The target was an AMP-binding enzyme C-terminal domain-containing protein from Pseudomonadota, with the sequence: MSLFEEGGYINRLPARRSLAVLIEHNAIAQCAVIGVNDERMGEVGCAYIVRIPDQTIDDAELISWCRTRMANYKVPRYVRFIDQMPVNASNKIIKAQLSDHFSAQMDVV

The starting design was a minibinder of 64 residues: PSYEEQARAVYRRLARENPALFASFPGVRLRIIEDANGRMRVIVELIDEDGDPPVGFKVPLRPQ

Backbone model:
């Protein structure tokens, strides 16, 4: 059995595997990881985080924390903090909503 | 109730509150952890076809 077959159907796996580690961070209440397109790296992870209300953490701090706990390719390249996760919809709808959010923020530059 | 019973109750509540989301995934994993402050939590991970959890919830459990 080989996981090295060509095609794009497996390219999302590395970006999503970081959640099992991310969710263990004591400042995180909810987490979703989506694959997003990066011009340099191809598909990378963007972690959408709902913080526990009394906790503070920024994206650089969370990314640094991840680097000590997971392989570099699993570390999300982007972190976004949101007040609530759009969990009242299916996975496909939530992924589309988070992807739209990501695209809108990149355009602001 | 035991931590395991509490964790299953959390899963049932989250699934009841978020039916479209939970129906979208073929599996769920429950993990009971102790956080950095010594508090017990359940992590509810929604598992995709590849066995990866792209969505997770962390909910406090009542002390025993």
């Amino acid at each position: 059995m080989s996981l090295f077959e060509e095609g794009g159907y497996i390219n999302r796996l590395p970006a999503r595997r970081s959640l099992a580690v991310l969710i263990e961070h004591n400042a995180i209440a909810q987490c979703a990881v989506i694959g997003v397109n990066d011009e340099r790296m191809g598909e990378v992870g963007c972690a959408y985080i709902v913080r526990i209300p009394d906790q503070t953490i920024d994206d650089a701090e969370l990314i640094s924390w991840c680097r000590t706990r997971m392989a570099n390719y699993k570390v999300p390249r982007y972190v976004r903090f949101i007040d609530q996760m759009p969990v009242n919809a299916s996975n496909k709808i939530i992924k589309a909503q988070l992807s739209d959010h990501f695209s809108a923020q990149m355009d602001v530059v | 109730p035991s931590y395991e019973e509490q964790a299953r109750a959390v899963y049932r509540r989250l699934a009841r509150e978020n039916p479209a989301l939970f129906a979208s995934f073929p599996g769920v994993r429950l993990r009971i952890i102790e956080d950095a402050n010594g508090r017990m939590r359940v992590i509810v991970e929604l598992i995709d076809e590849d066995g990866d959890p792209p969505v997770g919830f962390k909910v406090p459990l009542r002390p025993q």

The site had three parts. In the middle, the binder's third strand paired with the target's backbone at A29, C31 and V33. On one side, binder strands and a loop met a target helix bearing basic R16 and R17, nonpolar L19 and I23, and acidic E24. On the other, the binder's second helix rested on target V87, A89, S90, N91 and I94. All structures and binding outcomes described here were computed, not measured. Each trial altered the working design, the best one found up to that point.

Trial 1 changed K to M at position 58, in the binder's third strand, and predicted binding was much weaker. The lysine had lain against target I23 and donated hydrogen bonds to the backbone of I23, H25 and I28, around the end of the helix. Methionine cannot donate these bonds, which may explain why this variant could not be placed reliably on the target.

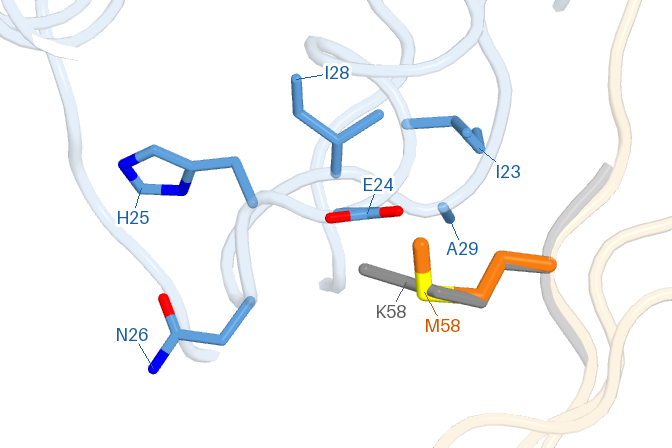
K to M at position 58 near target I23, H25 and I28, overlaid on the earlier pose, with the old side chain gray, the new one orange and target residues blue. Here and below, any dashes link polar atoms that lie close in one sampled model; the discussion ignores those that don't recur across predictions.

Trial 2, R to K at position 31 in the first strand, was predicted to be very harmful. Arginine had formed a salt bridge with target E24 and a hydrogen bond to the backbone of target A20. Lysine kept the charge but gave no dependable complex, suggesting that arginine's reach and branched tip mattered in this design.

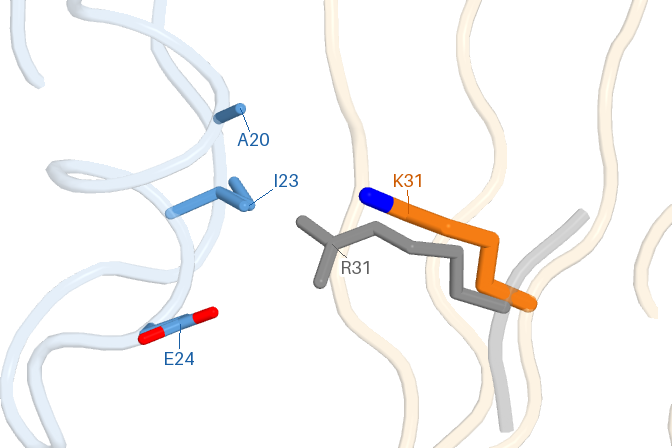
R to K at position 31, with target A20, I23 and E24.

In trial 3, K to H at position 58 greatly weakened predicted binding. The binder's placement again became uncertain. Histidine is shorter than lysine and mostly uncharged, so it probably could not serve the same cluster of backbone carbonyls.

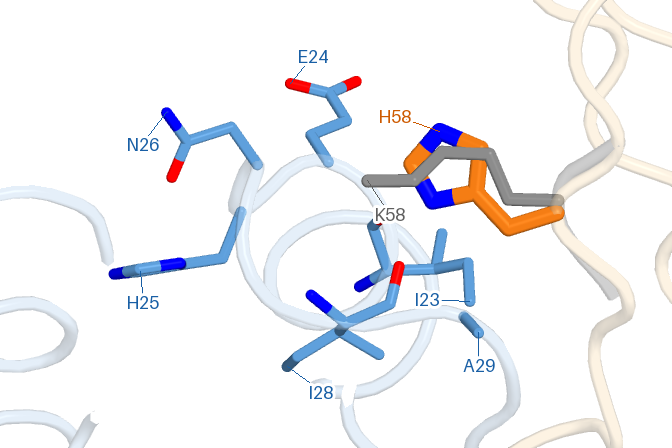
K to H at position 58, overlaid on the earlier pose beside target I23, H25 and I28.

Trial 4 changed S to E at position 24, in the second helix, and predicted binding fell sharply. Serine had fitted against target S90 and N91, hydrogen bonding to the N91 backbone. Glutamate is larger and lacks a hydroxyl donor, a plausible reason why no convincing pose emerged.

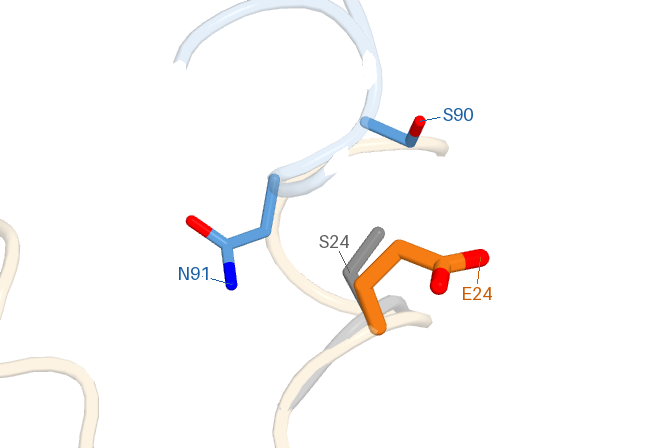
S to E at position 24, overlaid on the earlier pose beside target S90 and N91.

Trial 5, F to T at position 25 in the adjoining loop, was predicted to be harmless. Threonine lost the ring's contact with target N91, and binder P54 left target R16. Meanwhile binder L21 reached N91 and binder D48 formed a salt bridge with target K95, perhaps in compensation. With no net gain, the starting sequence remained the working design.

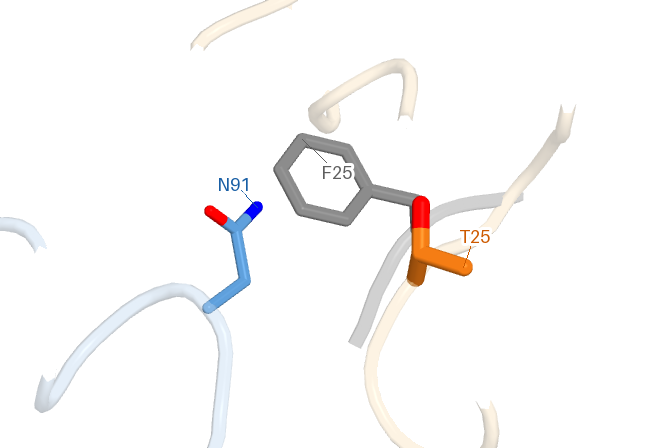
F to T at position 25, with target N91.

Trial 6 changed V to L at position 55, in the third strand, and predicted binding was much stronger. Valine had only grazed target L19, C31 and A32, whereas leucine packed against A32 and M85. Its extra length apparently let it cover nonpolar surface beside the paired strands. The binder also shifted: its L30 made a backbone hydrogen bond with target F4, its G51 and P53 engaged target R17, and its P54 lost contact with target R16. This variant became the working design.

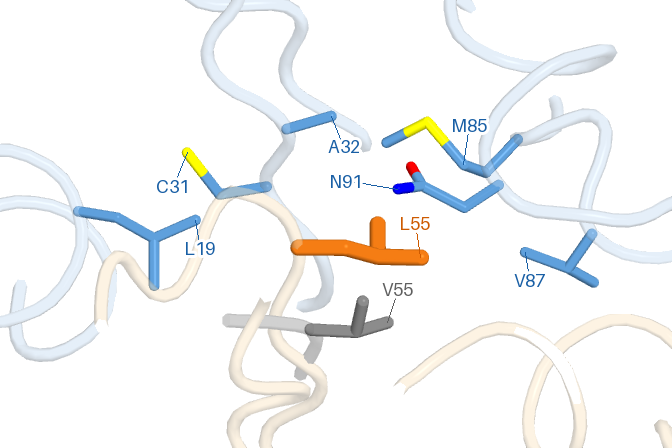
V to L at position 55, with target L19, C31, A32 and M85.

In trial 7, G to A at position 56 weakened predicted binding. This strand residue kept its backbone bond with target C31, and the new methyl group touched target L19 and I23. However, binder A20 parted from target A89, and the bonds to target F4 and R17 disappeared. Accommodating even a small side chain here may have disturbed the fit elsewhere.

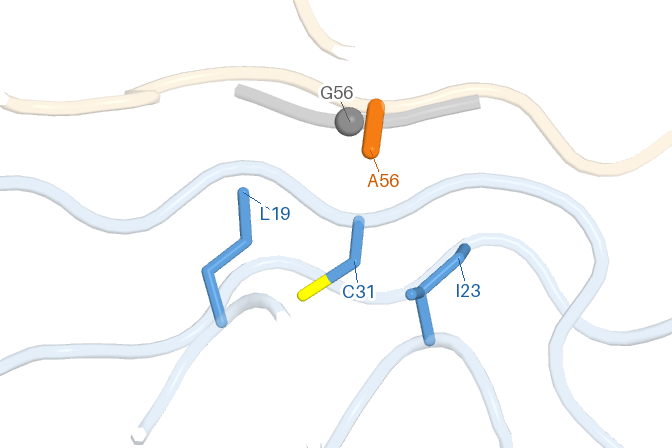
G to A at position 56, with target L19, I23 and C31.

Trial 8 repeated K to M at position 58, now alongside L55, and predicted binding was essentially unchanged. Methionine gave up lysine's side-chain hydrogen bonds but kept the backbone bond with target A29 and lay against target I23 and I52. In a shifted pose, binder R41 and I43 engaged target E24 and binder D48 paired with target R16, while some contacts with F4 and R17 were lost. The contrast with trial 1 suggested that L55 anchored the binder well enough to permit this exchange. The working design retained lysine.

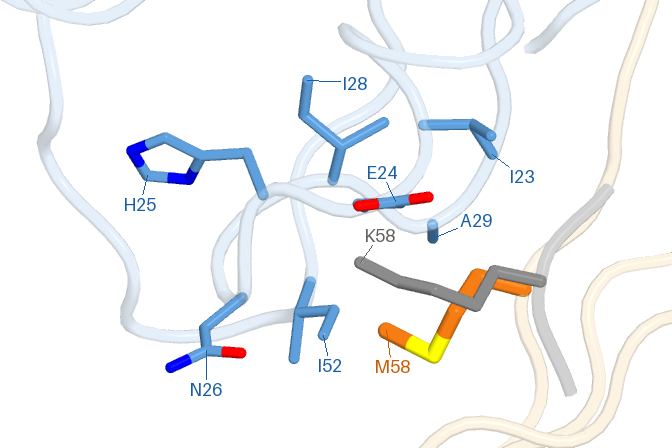
K to M at position 58, with target I23, H25, I28, A29 and I52.

Trial 9, L to F at position 21 in the second helix, was predicted to be strongly harmful. The ring preserved leucine's contacts with target V87 and I94 and added A89. Yet the binder moved, its A20 lost A89, and the hydrogen bonds to target F4 and R17 broke. The patch seemed to suit a branched aliphatic group better than a bulky, flat one.

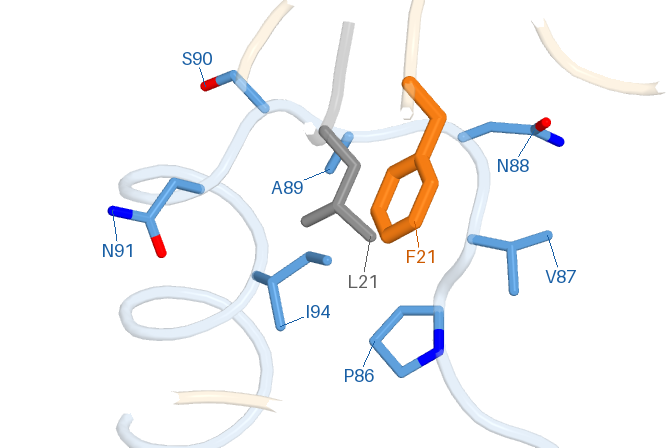
L to F at position 21, with target V87, A89 and I94.

Trial 10 returned to R to K at position 31, this time with little effect on predicted binding. Arginine had contacted target L3, A20 and E24, while lysine merely brushed A20, and the shifted binder shed contacts with target F4 and R17. These losses did not explain the tolerance, although support from L55 might have. The change was not kept.

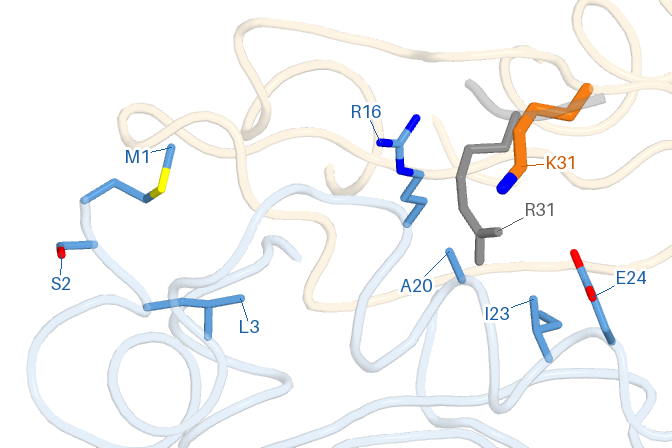
R to K at position 31, with target L3, A20 and E24.

With F to Y at position 57 in trial 11, predicted binding was weaker. From the third strand, phenylalanine had spanned target Q30 and V87, but tyrosine held only Q30. As the pose changed, binder L21 also lost V87 and binder A20 lost target A89. The added hydroxyl was probably ill suited to this largely nonpolar junction of strand and helix.

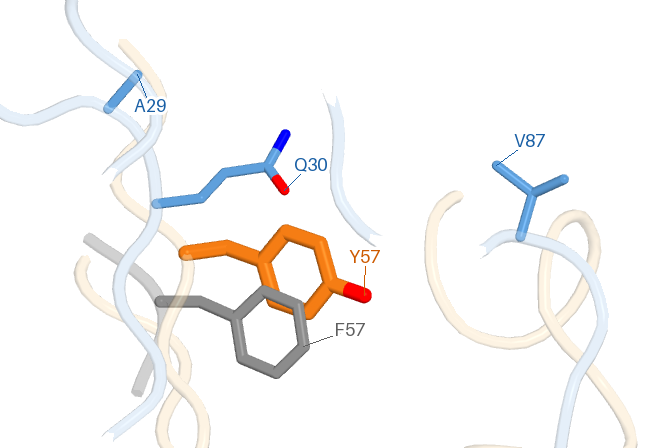
F to Y at position 57, with target A29, Q30 and V87.

Trial 12 changed S to V at position 24 and was predicted to do great harm. No reliable complex remained. Valine cannot reproduce serine's hydrogen bond to target N91, so, as with glutamate, lost bonding and added bulk were both possible causes.

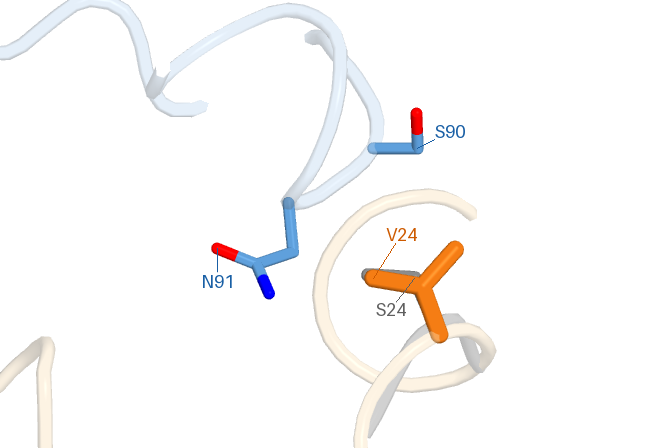
S to V at position 24, overlaid on the earlier pose beside target S90 and N91.

Trial 13, R to K at position 12 in the binder's first helix, left predicted binding about the same. Neither residue touched the target consistently, in keeping with a neutral result. Elsewhere, binder A36 gained a hydrogen bond to target N26 and binder L30 lost its bond with target F4. The working design stayed as it was.

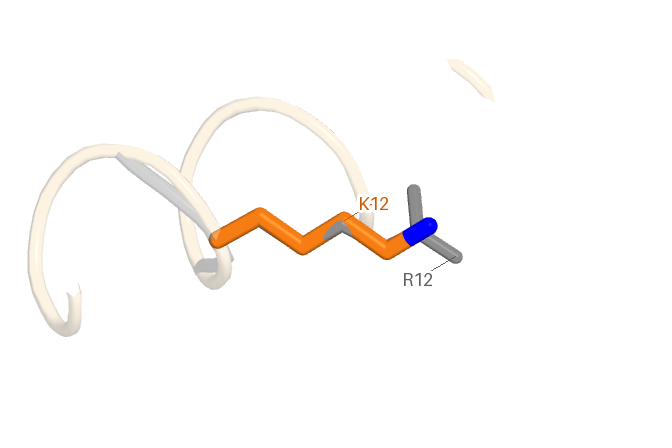
R to K at binder position 12, with the earlier binder overlaid on the new pose and no target residue near enough to show.

In trial 14, S to R at position 24 made predicted binding far weaker. Arginine can donate hydrogen bonds, yet the binder again found no trustworthy pose. Acidic, nonpolar and basic replacements had now fared alike, pointing to a need for a small donor against target S90 and N91.

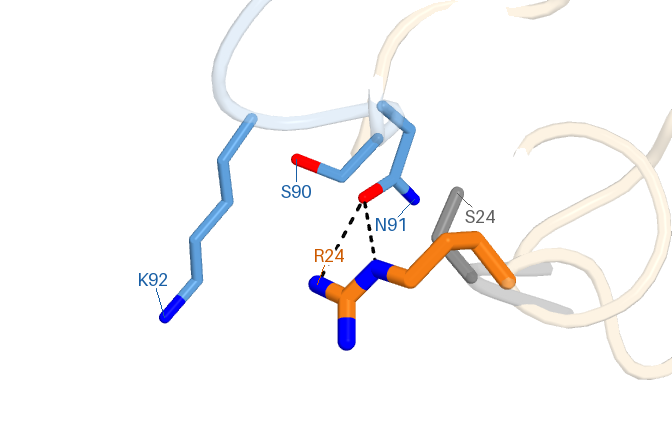
S to R at position 24, with target S90, N91 and K92.

Trial 15 changed F to E at position 25, at a large cost to predicted binding. Like threonine, glutamate made no lasting target contact, but here the neighboring helix also loosened: binder S24 lost target S90 and its bond to N91, and binder A20 lost target A89. New contacts by binder P53 and P54 in the shifted pose did not make up for this. Since removing the ring had been tolerated in the starting design, the added charge was a likely cause.

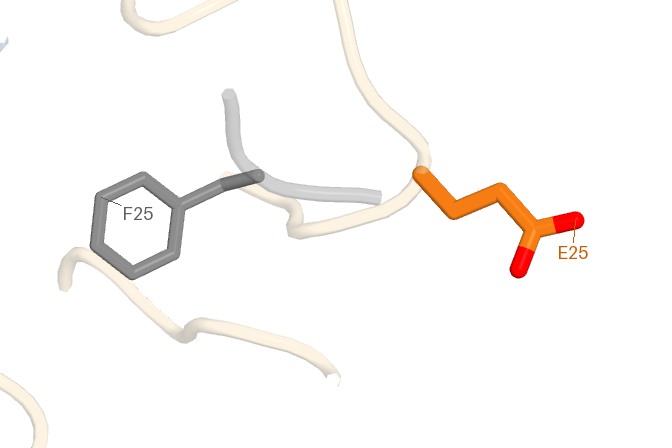
F to E at position 25, with the earlier binder overlaid on the new pose and no target residue near enough to show.

Trial 16, P to G at position 54 at the start of the third strand, was predicted to be very helpful. Proline had made a backbone hydrogen bond with target V33, whereas the glycine backbone bonded to target K95. Removing the rigid ring may have freed the binder to settle differently. Its L21 gained a backbone bond with target A89, its A36 bonded to target N26, and its I43 packed against target E24, although the F4 bond and some R17 contacts were lost. The change joined L55 in the working design.

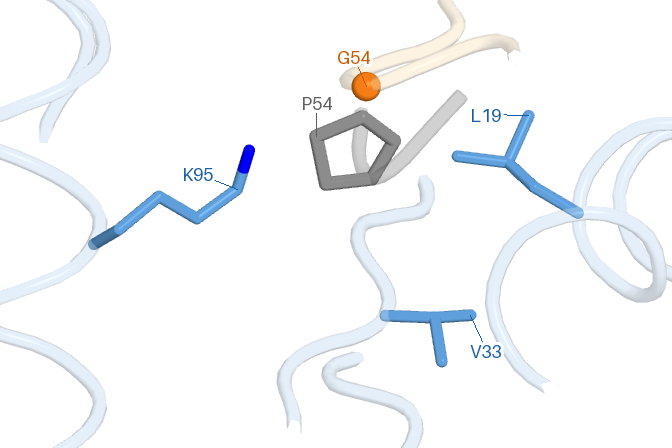
P to G at position 54, with target L19, V33 and K95.

Trial 17 changed A to L at position 36, in the loop after the first strand, and predicted binding weakened. Alanine's backbone hydrogen bond to target N26 gave way to leucine packing against that residue. A nonpolar contact with a polar amide was presumably a poor substitute, and the change was dropped.

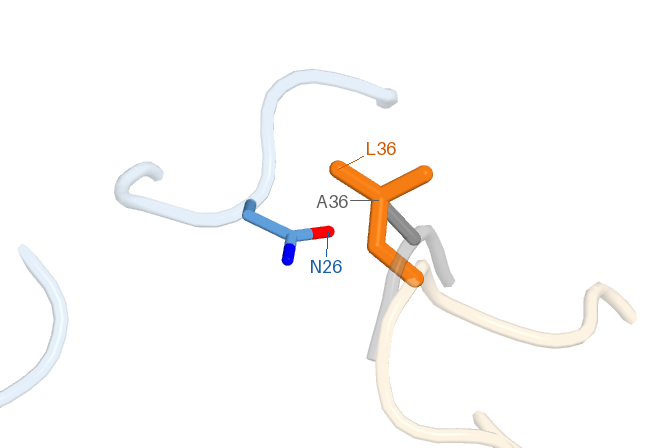
A to L at position 36, with target N26.

The best design overall carried V to L at position 55 and P to G at position 54, with a confidently modelled interface and much stronger predicted binding than the start: PSYEEQARAVYRRLARENPALFASFPGVRLRIIEDANGRMRVIVELIDEDGDPGLGFKVPLRPQ

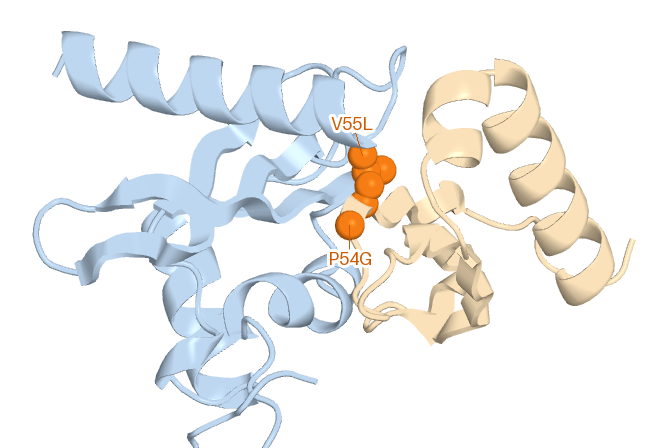
The final complex, with the target pale blue, the binder pale orange and the changes at positions 54 and 55 marked by orange spheres.

The predictions favored a binder strand paired with target A29 and C31, carrying flexible G54, a leucine at 55 long enough to reach target A32 and M85, no side chain at 56, and nonpolar F57 against target Q30 and V87. In the second helix they favored aliphatic L21 on target V87 and I94, and small, hydrogen-bonding S24 at target N91. Across the site, binder K58 and R31 supplied hydrogen bonds around the target helix, although methionine at 58 or lysine at 31 was tolerated once L55 was present. Binder D50 and D52 complemented target R16 and R17, but neither was varied. The changes to avoid were larger side chains at binder positions 21, 24, 36 and 56, a negative charge at 25, and a hydroxyl on the ring at 57.